# Nanobody mutations against a DUF4777 domain-containing protein

A phenylalanine, with its flat aromatic ring, sits on one strand of the target, a DUF4777 domain-containing protein from Enterobacteriaceae. The binder is a nanobody, and each round compares a variant with the running best. All structures and mutation effects here come from computer prediction, not measurement.

Target sequence: MYAFNTTAYGTTFTVTVGQNGIVISQGLDAVFGRTIDEFVSHFAKNFDRPIDEVRKELSQLIAELRKVTN

Starting nanobody: EVQLVESGGGLVQPGGSLRLSCAASGFTLSDYDTGWFRQAPGQEREFVAAIWEEDGATDYSDSAEGRFTISRDNAKNTVYLQMNSLKPEDTGVYFCARLRDISQPSYQTVWGQGTQVTVSS

Backbone model:
Amino acid sequence: MYAFNTTAYGTTFTVTVGQNGIVISQGLDAVFGRTIDEFVSHFAKNFDRPIDEVRKELSQLIAELRKVTN
Amino acid sequence: EVQLVESGGGLVQPGGSLRLSCAASGFTLSDYDTGWFRQAPGQEREFVAAIWEEDGATDYSDSAEGRFTISRDNAKNTVYLQMNSLKPEDTGVYFCARLRDISQPSYQTVWGQGTQVTVSS
């Protein structure tokens, strides 16, 4: 299992990538998901941003998630 | 009322063991994903372990792997964290949490009050 910090829109999240899913945590919010698209959609909603912009902002996160979720 | 209550923390020497319990009320634990987190003073809550609803699979942080075991007793509606080979860096308040599923944006993460674990000689 593998953990790293990532920053999106001025907020730092801890990402924990397991064999069975992904947990993203910040403050009192701890959320899990299984696919890259779920997380991109989550961030787009959370920060009120277009999907394409979010994919650029999270390019490192997406690269790390592709090692595990595919 | 949805509630999680942790217990089992304490003061132990390095190399010791503790078993934490997280009793749930107001919902069925096995219908949700559950995690343990820990928090040292002045730091964010750090992921320790999770047990997944769908298949009961488990995931651990690098620091917990090989030393800690998360498990669930559905009859008691309780999740446990067995902690072995404890180190001073394991010191902190341990919280259990009902994780929210990223596909369910209206749900909230549910936290317990925390239980203190202190590892000191």

Residues are numbered sequentially along each chain, not by an antibody scheme. CDR1, CDR2 and CDR3 are the nanobody's variable loops.

## Round 1: Arg100Gly

What happens when Arg100Gly removes a long, positive side chain from CDR3?

Result: Predicted affinity is about the same, and the starting design stays. Neither version can be placed reliably on the target, so there are no contacts to compare.

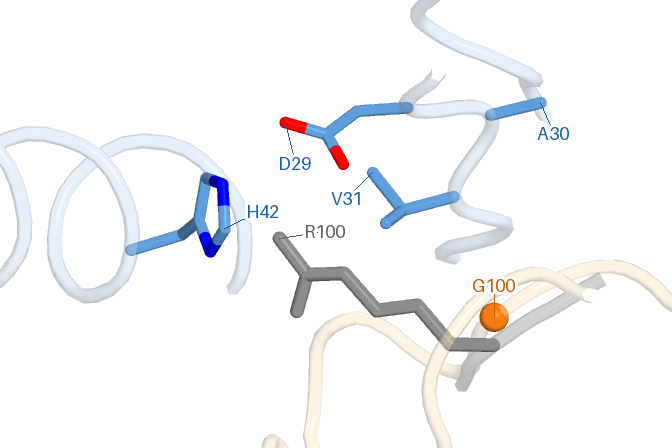
Arg100Gly with target Asp29, Ala30, Val31 and His42; close-ups show the old side chain in gray, the new in orange and target residues in blue. These views use one predicted model apiece and draw its polar contacts as dashes; a bond that most other predictions lack is treated as absent in the text.

## Round 2: Thr109Phe

How does Thr109Phe, trading a small polar group in CDR3 for a ring, fare?

Result: It comes out behind in the prediction and is dropped. The binder's placement remains too uncertain to say why.

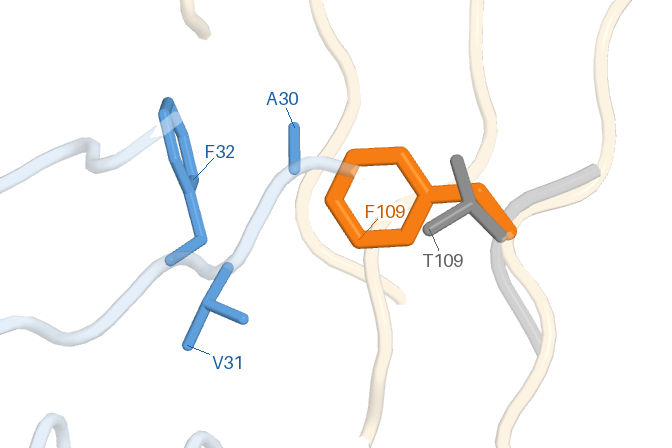
Thr109Phe with target Ala30, Val31 and Phe32, the old binder overlaid on the new pose.

## Round 3: Asp59Tyr

What does Asp59Tyr, from acidic to aromatic, do in CDR2?

Result: Predicted affinity falls, leaving the start as the running best. Again, no dependable structure offers a reason.

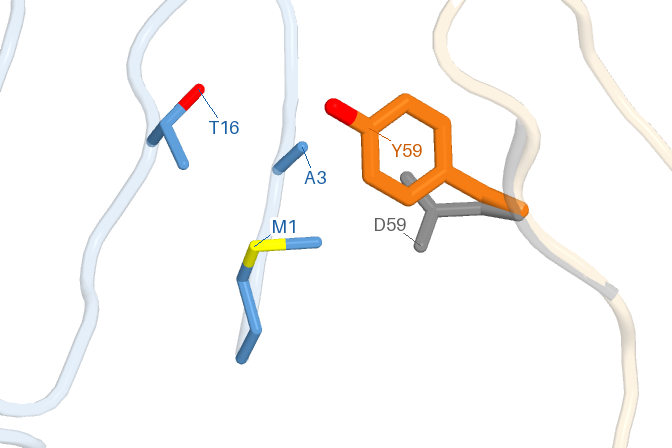
Asp59Tyr with target Met1, Ala3 and Thr16, the old binder overlaid on the new pose.

## Round 4: Asp33Tyr and Glu54Tyr

What if two acids become tyrosines, through Asp33Tyr in CDR1 and Glu54Tyr in CDR2?

Result: The modelled interaction gets stronger, and both mutations are carried forward. The binder now takes a definite position, with its Tyr33 against target Phe32, a pairing of rings that can bury nonpolar surface. Binder Tyr54 makes no consistent contact.

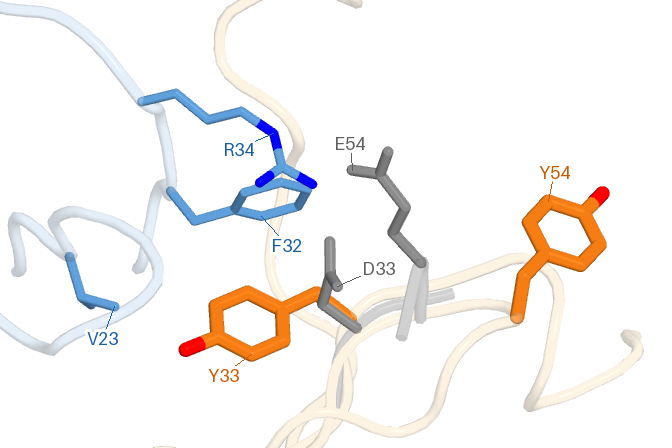
Asp33Tyr and Glu54Tyr with target Val23, Phe32 and Arg34.

## Round 5: Tyr33Asp

What follows when Tyr33Asp restores only the CDR1 acid?

Result: Predicted affinity decreases, so Tyr33 stays. Without its ring against target Phe32, the placement becomes uncertain again. This single reversal shows that Tyr33 contributes in the present design.

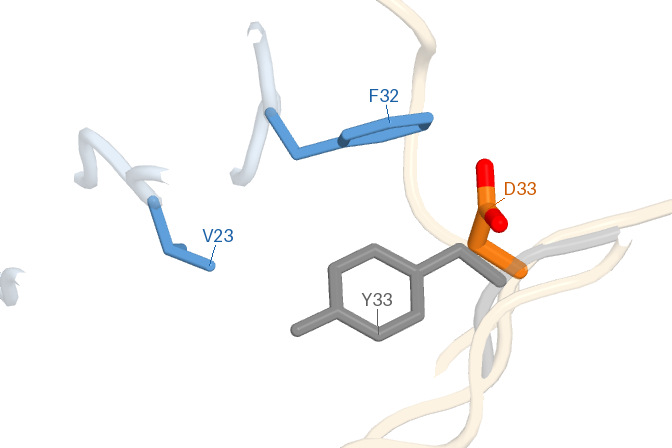
Tyr33Asp with target Val23 and Phe32.

## Round 6: Tyr33Gln, Asp59Leu and Leu99Gln

How do Tyr33Gln, Asp59Leu and Leu99Gln, one in each loop, act together?

Result: They are predicted to improve binding, and all three join the running best. Binder Gln33 still rests on target Phe32. Asp59 had hydrogen bonds to target Gln19 and Asn20, whereas Leu59 lies against Thr16, Ile22 and Val23, a largely nonpolar strand surface suited to leucine. Binder Gln99 gives up leucine's contacts with target Val23 and Ala30 but hydrogen bonds to His42 and the Phe32 backbone.

The whole binder also shifts, bringing its Phe37 and Ala50 onto target Phe32. No single mutation can take the credit.

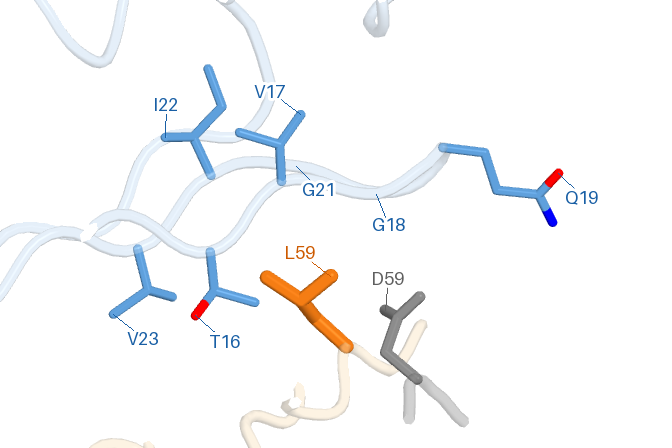
Asp59Leu with target residues including Thr16, Gln19, Ile22 and Val23.

## Round 7: Trp52Asp, Gln99Met and Arg100Asn

What comes of Trp52Asp in CDR2 combined with Gln99Met and Arg100Asn in CDR3?

Result: The modelled interaction gets weaker, and the set is discarded. Binder Asp52 forms a salt bridge with target Arg34, replacing tryptophan's broad contact with Gly21, Gly33 and Arg34. Met99 loses glutamine's hydrogen bonds, and Asn100 trades a salt bridge with target Asp29 for backbone hydrogen bonds to Ala30 and Phe32. The new contacts apparently do not repay the losses.

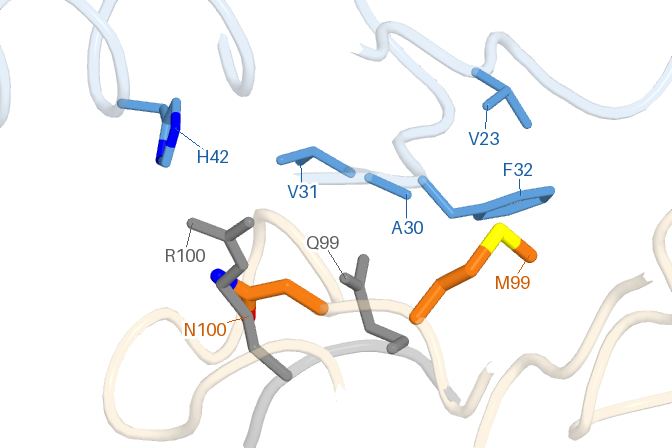
Gln99Met and Arg100Asn with target Val23, Ala30, Val31, Phe32 and His42, the old binder overlaid on the new pose.

## Round 8: Trp52Ser

What is the effect of Trp52Ser alone in CDR2?

Result: Predicted affinity falls sharply, and Trp52 is retained. With serine, the binder has no settled position. Target Gly21 and Gly33 lack side chains, which probably lets a broad ring lie close to the backbone, covering surface that serine cannot.

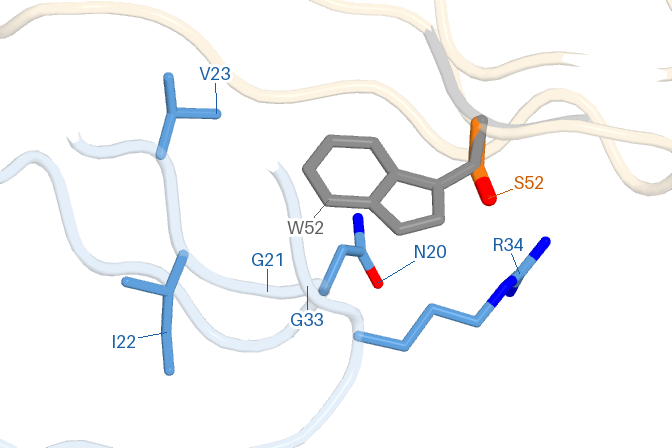
Trp52Ser overlaid on the earlier pose, with target residues including Gly21, Gly33 and Arg34.

## Round 9: Gln33Asp

How does the design respond when Gln33Asp puts an acid back in CDR1?

Result: Predicted affinity rises, and Asp33 is carried forward. Like glutamine, it lies against target Phe32, but it also sits near the negative Glu38, so the contacts do not explain the gain. Aspartate trailed tyrosine in round 5; its value may depend on the neighbors and pose acquired since.

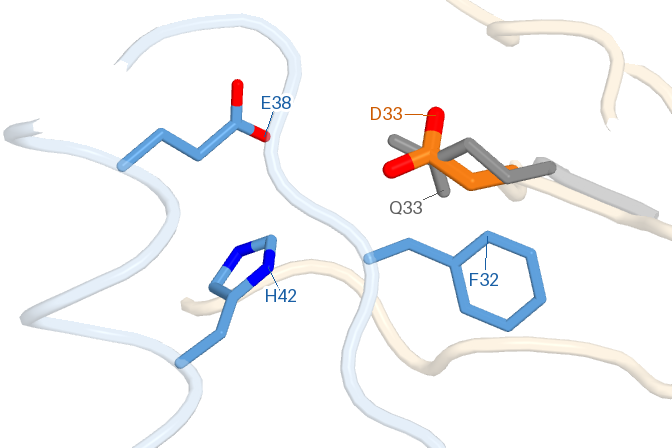
Gln33Asp with target Phe32, Glu38 and His42.

## Round 10: Asp33Phe, Ala97Trp and Ile102Phe

What do the aromatic substitutions Asp33Phe in CDR1 and Ala97Trp and Ile102Phe in CDR3 bring?

Result: The variant comes out far behind in the prediction and is set aside. All three new side chains reach target Phe32, but binder Ala50 leaves it, Trp52 loses target Gly21, and Leu59 loses target Thr16. The added bulk may disturb the existing fit, though the mutations cannot be judged separately.

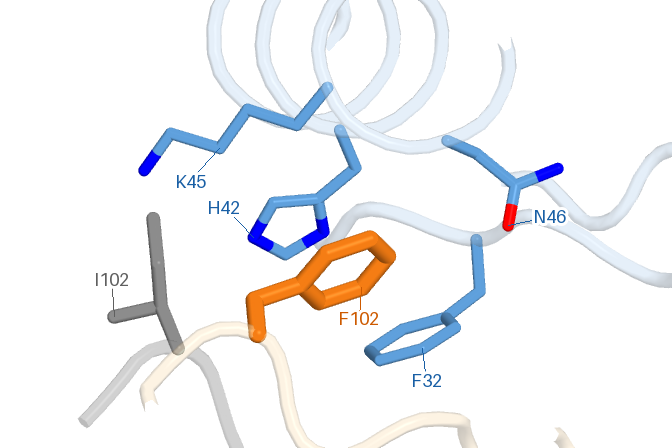
Ile102Phe with target Phe32, His42, Lys45 and Asn46, the old binder overlaid on the new pose.

## Round 11: Asp33Ile

What about a branched, nonpolar residue in CDR1, through Asp33Ile?

Result: It is predicted to impair binding severely, so Asp33 remains. Isoleucine keeps the contact with target Phe32, but others rearrange, and binder Thr109 loses its hydrogen bond to the target Ala30 backbone. Such indirect changes may outweigh removing a charge near target Glu38.

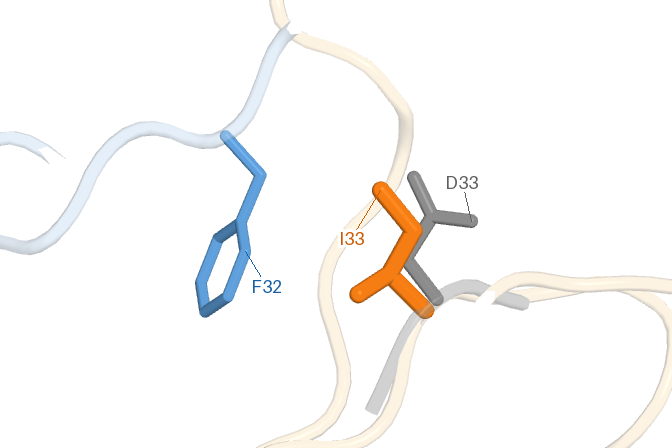
Asp33Ile with target Phe32.

## Round 12: Asp33Tyr, Ala50Gly and Tyr107Leu

Where do Asp33Tyr, Ala50Gly and Tyr107Leu, spread across the three loops, leave the design?

Result: Predicted affinity decreases steeply, and none is kept. Beforehand, binder Asp33 and Ala50 both meet target Phe32, while Tyr107 grazes target Asn46. The variant cannot be positioned with confidence, and the cause is unresolved.

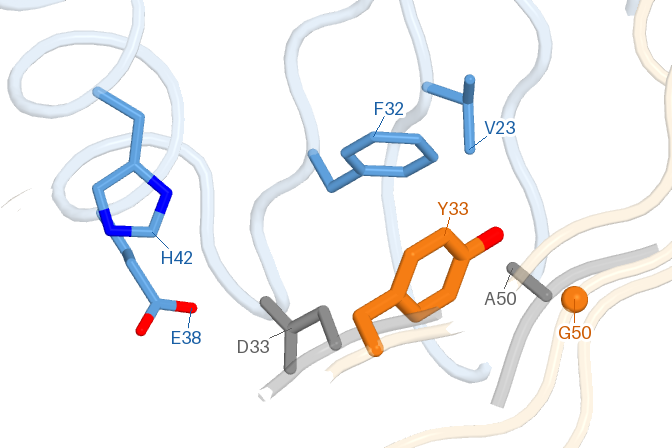
Asp33Tyr and Ala50Gly with target Val23, Phe32, Glu38 and His42.

## Round 13: Gln99Arg

What does Gln99Arg, adding length and positive charge, do in CDR3?

Result: The prediction is essentially level, and Gln99 stays. Arginine still leans on target Phe32 but lacks the hydrogen bond to its backbone, suggesting that this bond is dispensable.

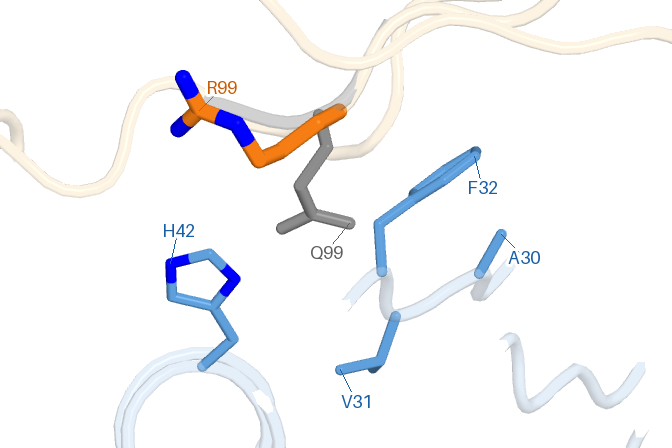
Gln99Arg with target Ala30, Val31, Phe32 and His42.

## Round 14: Arg100Gly

How does Arg100Gly in CDR3 fare on the present running best?

Result: Predicted affinity increases, and Gly100 is adopted. Arginine only brushes target His42 and Lys45, so little contact is sacrificed, and binder Gln104 gains a backbone hydrogen bond to Lys45. Glycine's flexibility may let the loop settle against the target helix. The same mutation was neutral in round 1, perhaps because that design had no defined fit to refine.

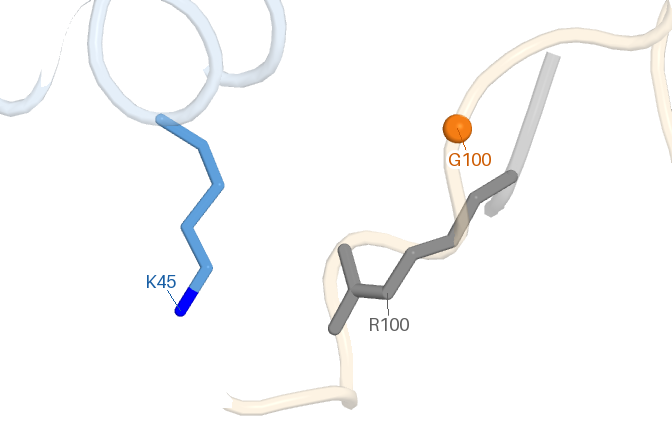
Arg100Gly with target Lys45.

## Round 15: Thr109Ser

What happens when Thr109Ser removes a methyl group from CDR3?

Result: The modelled interaction weakens, so Thr109 is retained. Both residues hydrogen bond to the target Ala30 backbone, but binder Arg45 loses touch with target Leu28, while Phe37 gains contact with target Phe32. Threonine's compact, branched shape may help hold this region in place.

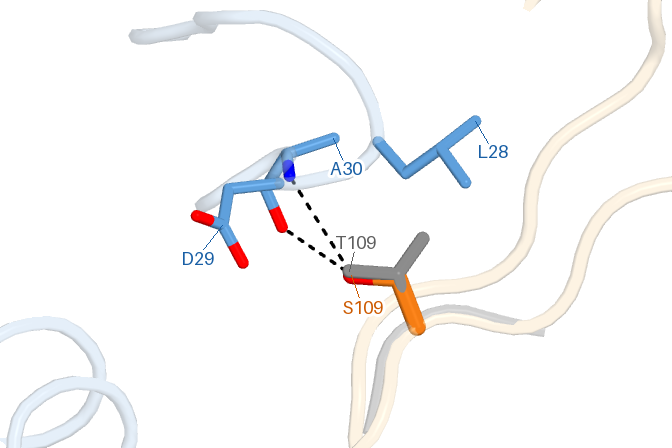
Thr109Ser with target Leu28, Asp29 and Ala30.

## Round 16: Gly35Asp

What if Gly35Asp adds an acidic side chain to CDR1?

Result: Predicted affinity falls a long way, and the mutation is rejected. Binder Gly35 lies just within reach of target Phe32, and with aspartate no reliable complex emerges. There may be too little room, or too little water, for a charged group here.

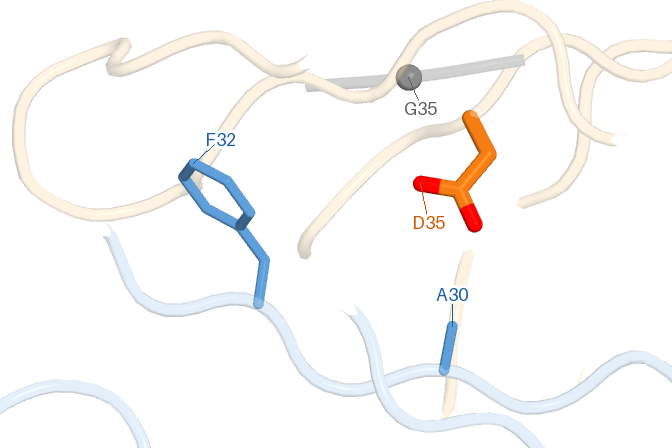
Gly35Asp with target Ala30 and Phe32.

## Round 17: Gln104Ser

What comes of shortening a polar CDR3 side chain with Gln104Ser?

Result: Predicted affinity holds about steady, and the running best keeps Gln104. Either residue bonds to target Lys45 through its own backbone, which probably explains the tolerance.

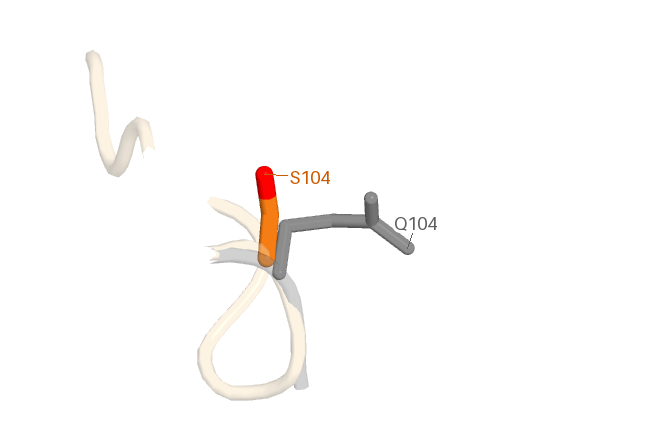
Gln104Ser, with no target residue near enough to draw.

## Round 18: Asp33Lys, Thr34Asn and Leu59Lys

How do Asp33Lys and Thr34Asn in CDR1 combine with Leu59Lys in CDR2?

Result: The modelled interaction becomes much weaker, and the running best stands. Previously, binder Asp33 contacts target Phe32, Thr34 skims it, and Leu59 covers target Thr16 and Ile22. The variant's placement is uncertain. Lysines plausibly suit these largely nonpolar surfaces poorly, but no mutation is isolated.

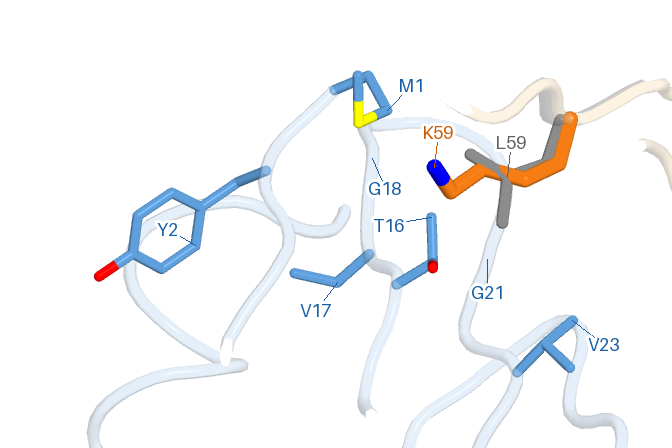
Leu59Lys overlaid on the earlier pose, with target residues including Met1, Thr16, Gly18 and Val23.

## Which design leads overall?

The round 14 design leads, far ahead of the start in the prediction and with a confidently modelled interface. It carries Glu54Tyr, Asp59Leu, Leu99Gln and Arg100Gly, with position 33 back at aspartate.

Final nanobody: EVQLVESGGGLVQPGGSLRLSCAASGFTLSDYDTGWFRQAPGQEREFVAAIWEYDGATLYSDSAEGRFTISRDNAKNTVYLQMNSLKPEDTGVYFCARQGDISQPSYQTVWGQGTQVTVSS

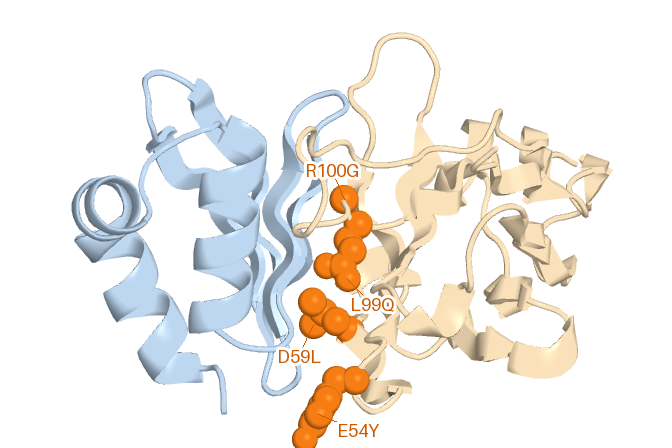
The final complex, with the target in pale blue, the binder in pale orange and side chains that differ from the start as orange spheres.

## What does this target want from a binder?

The predictions favor surrounding target Phe32 with binder Asp33, Ala50 and Gln99, although arginine serves about equally at 99. They favor a broad ring, Trp52, over target Gly21 and Gly33. The leading design also has nonpolar Leu59 on target Thr16 and Ile22, though that leucine was never tested alone.

In CDR3, the predictions prefer glycine at 100 and threonine at 109, and accept glutamine or serine at 104. Binder Ile102 and Tyr107 cover the target helix around His42 and Lys45. Untested supports include a salt bridge from binder Asp55 to target Arg34 and contacts from framework residues Phe37, Arg45, Phe47 and Trp111.

In this pose, the predictions argue against shrinking Trp52, placing aspartate at 35 or isoleucine at 33, and crowding target Phe32 with several new rings at once. They also disfavor the combination with lysines at 33 and 59. As positions 33 and 100 suggest, each preference may hold only within the design around it.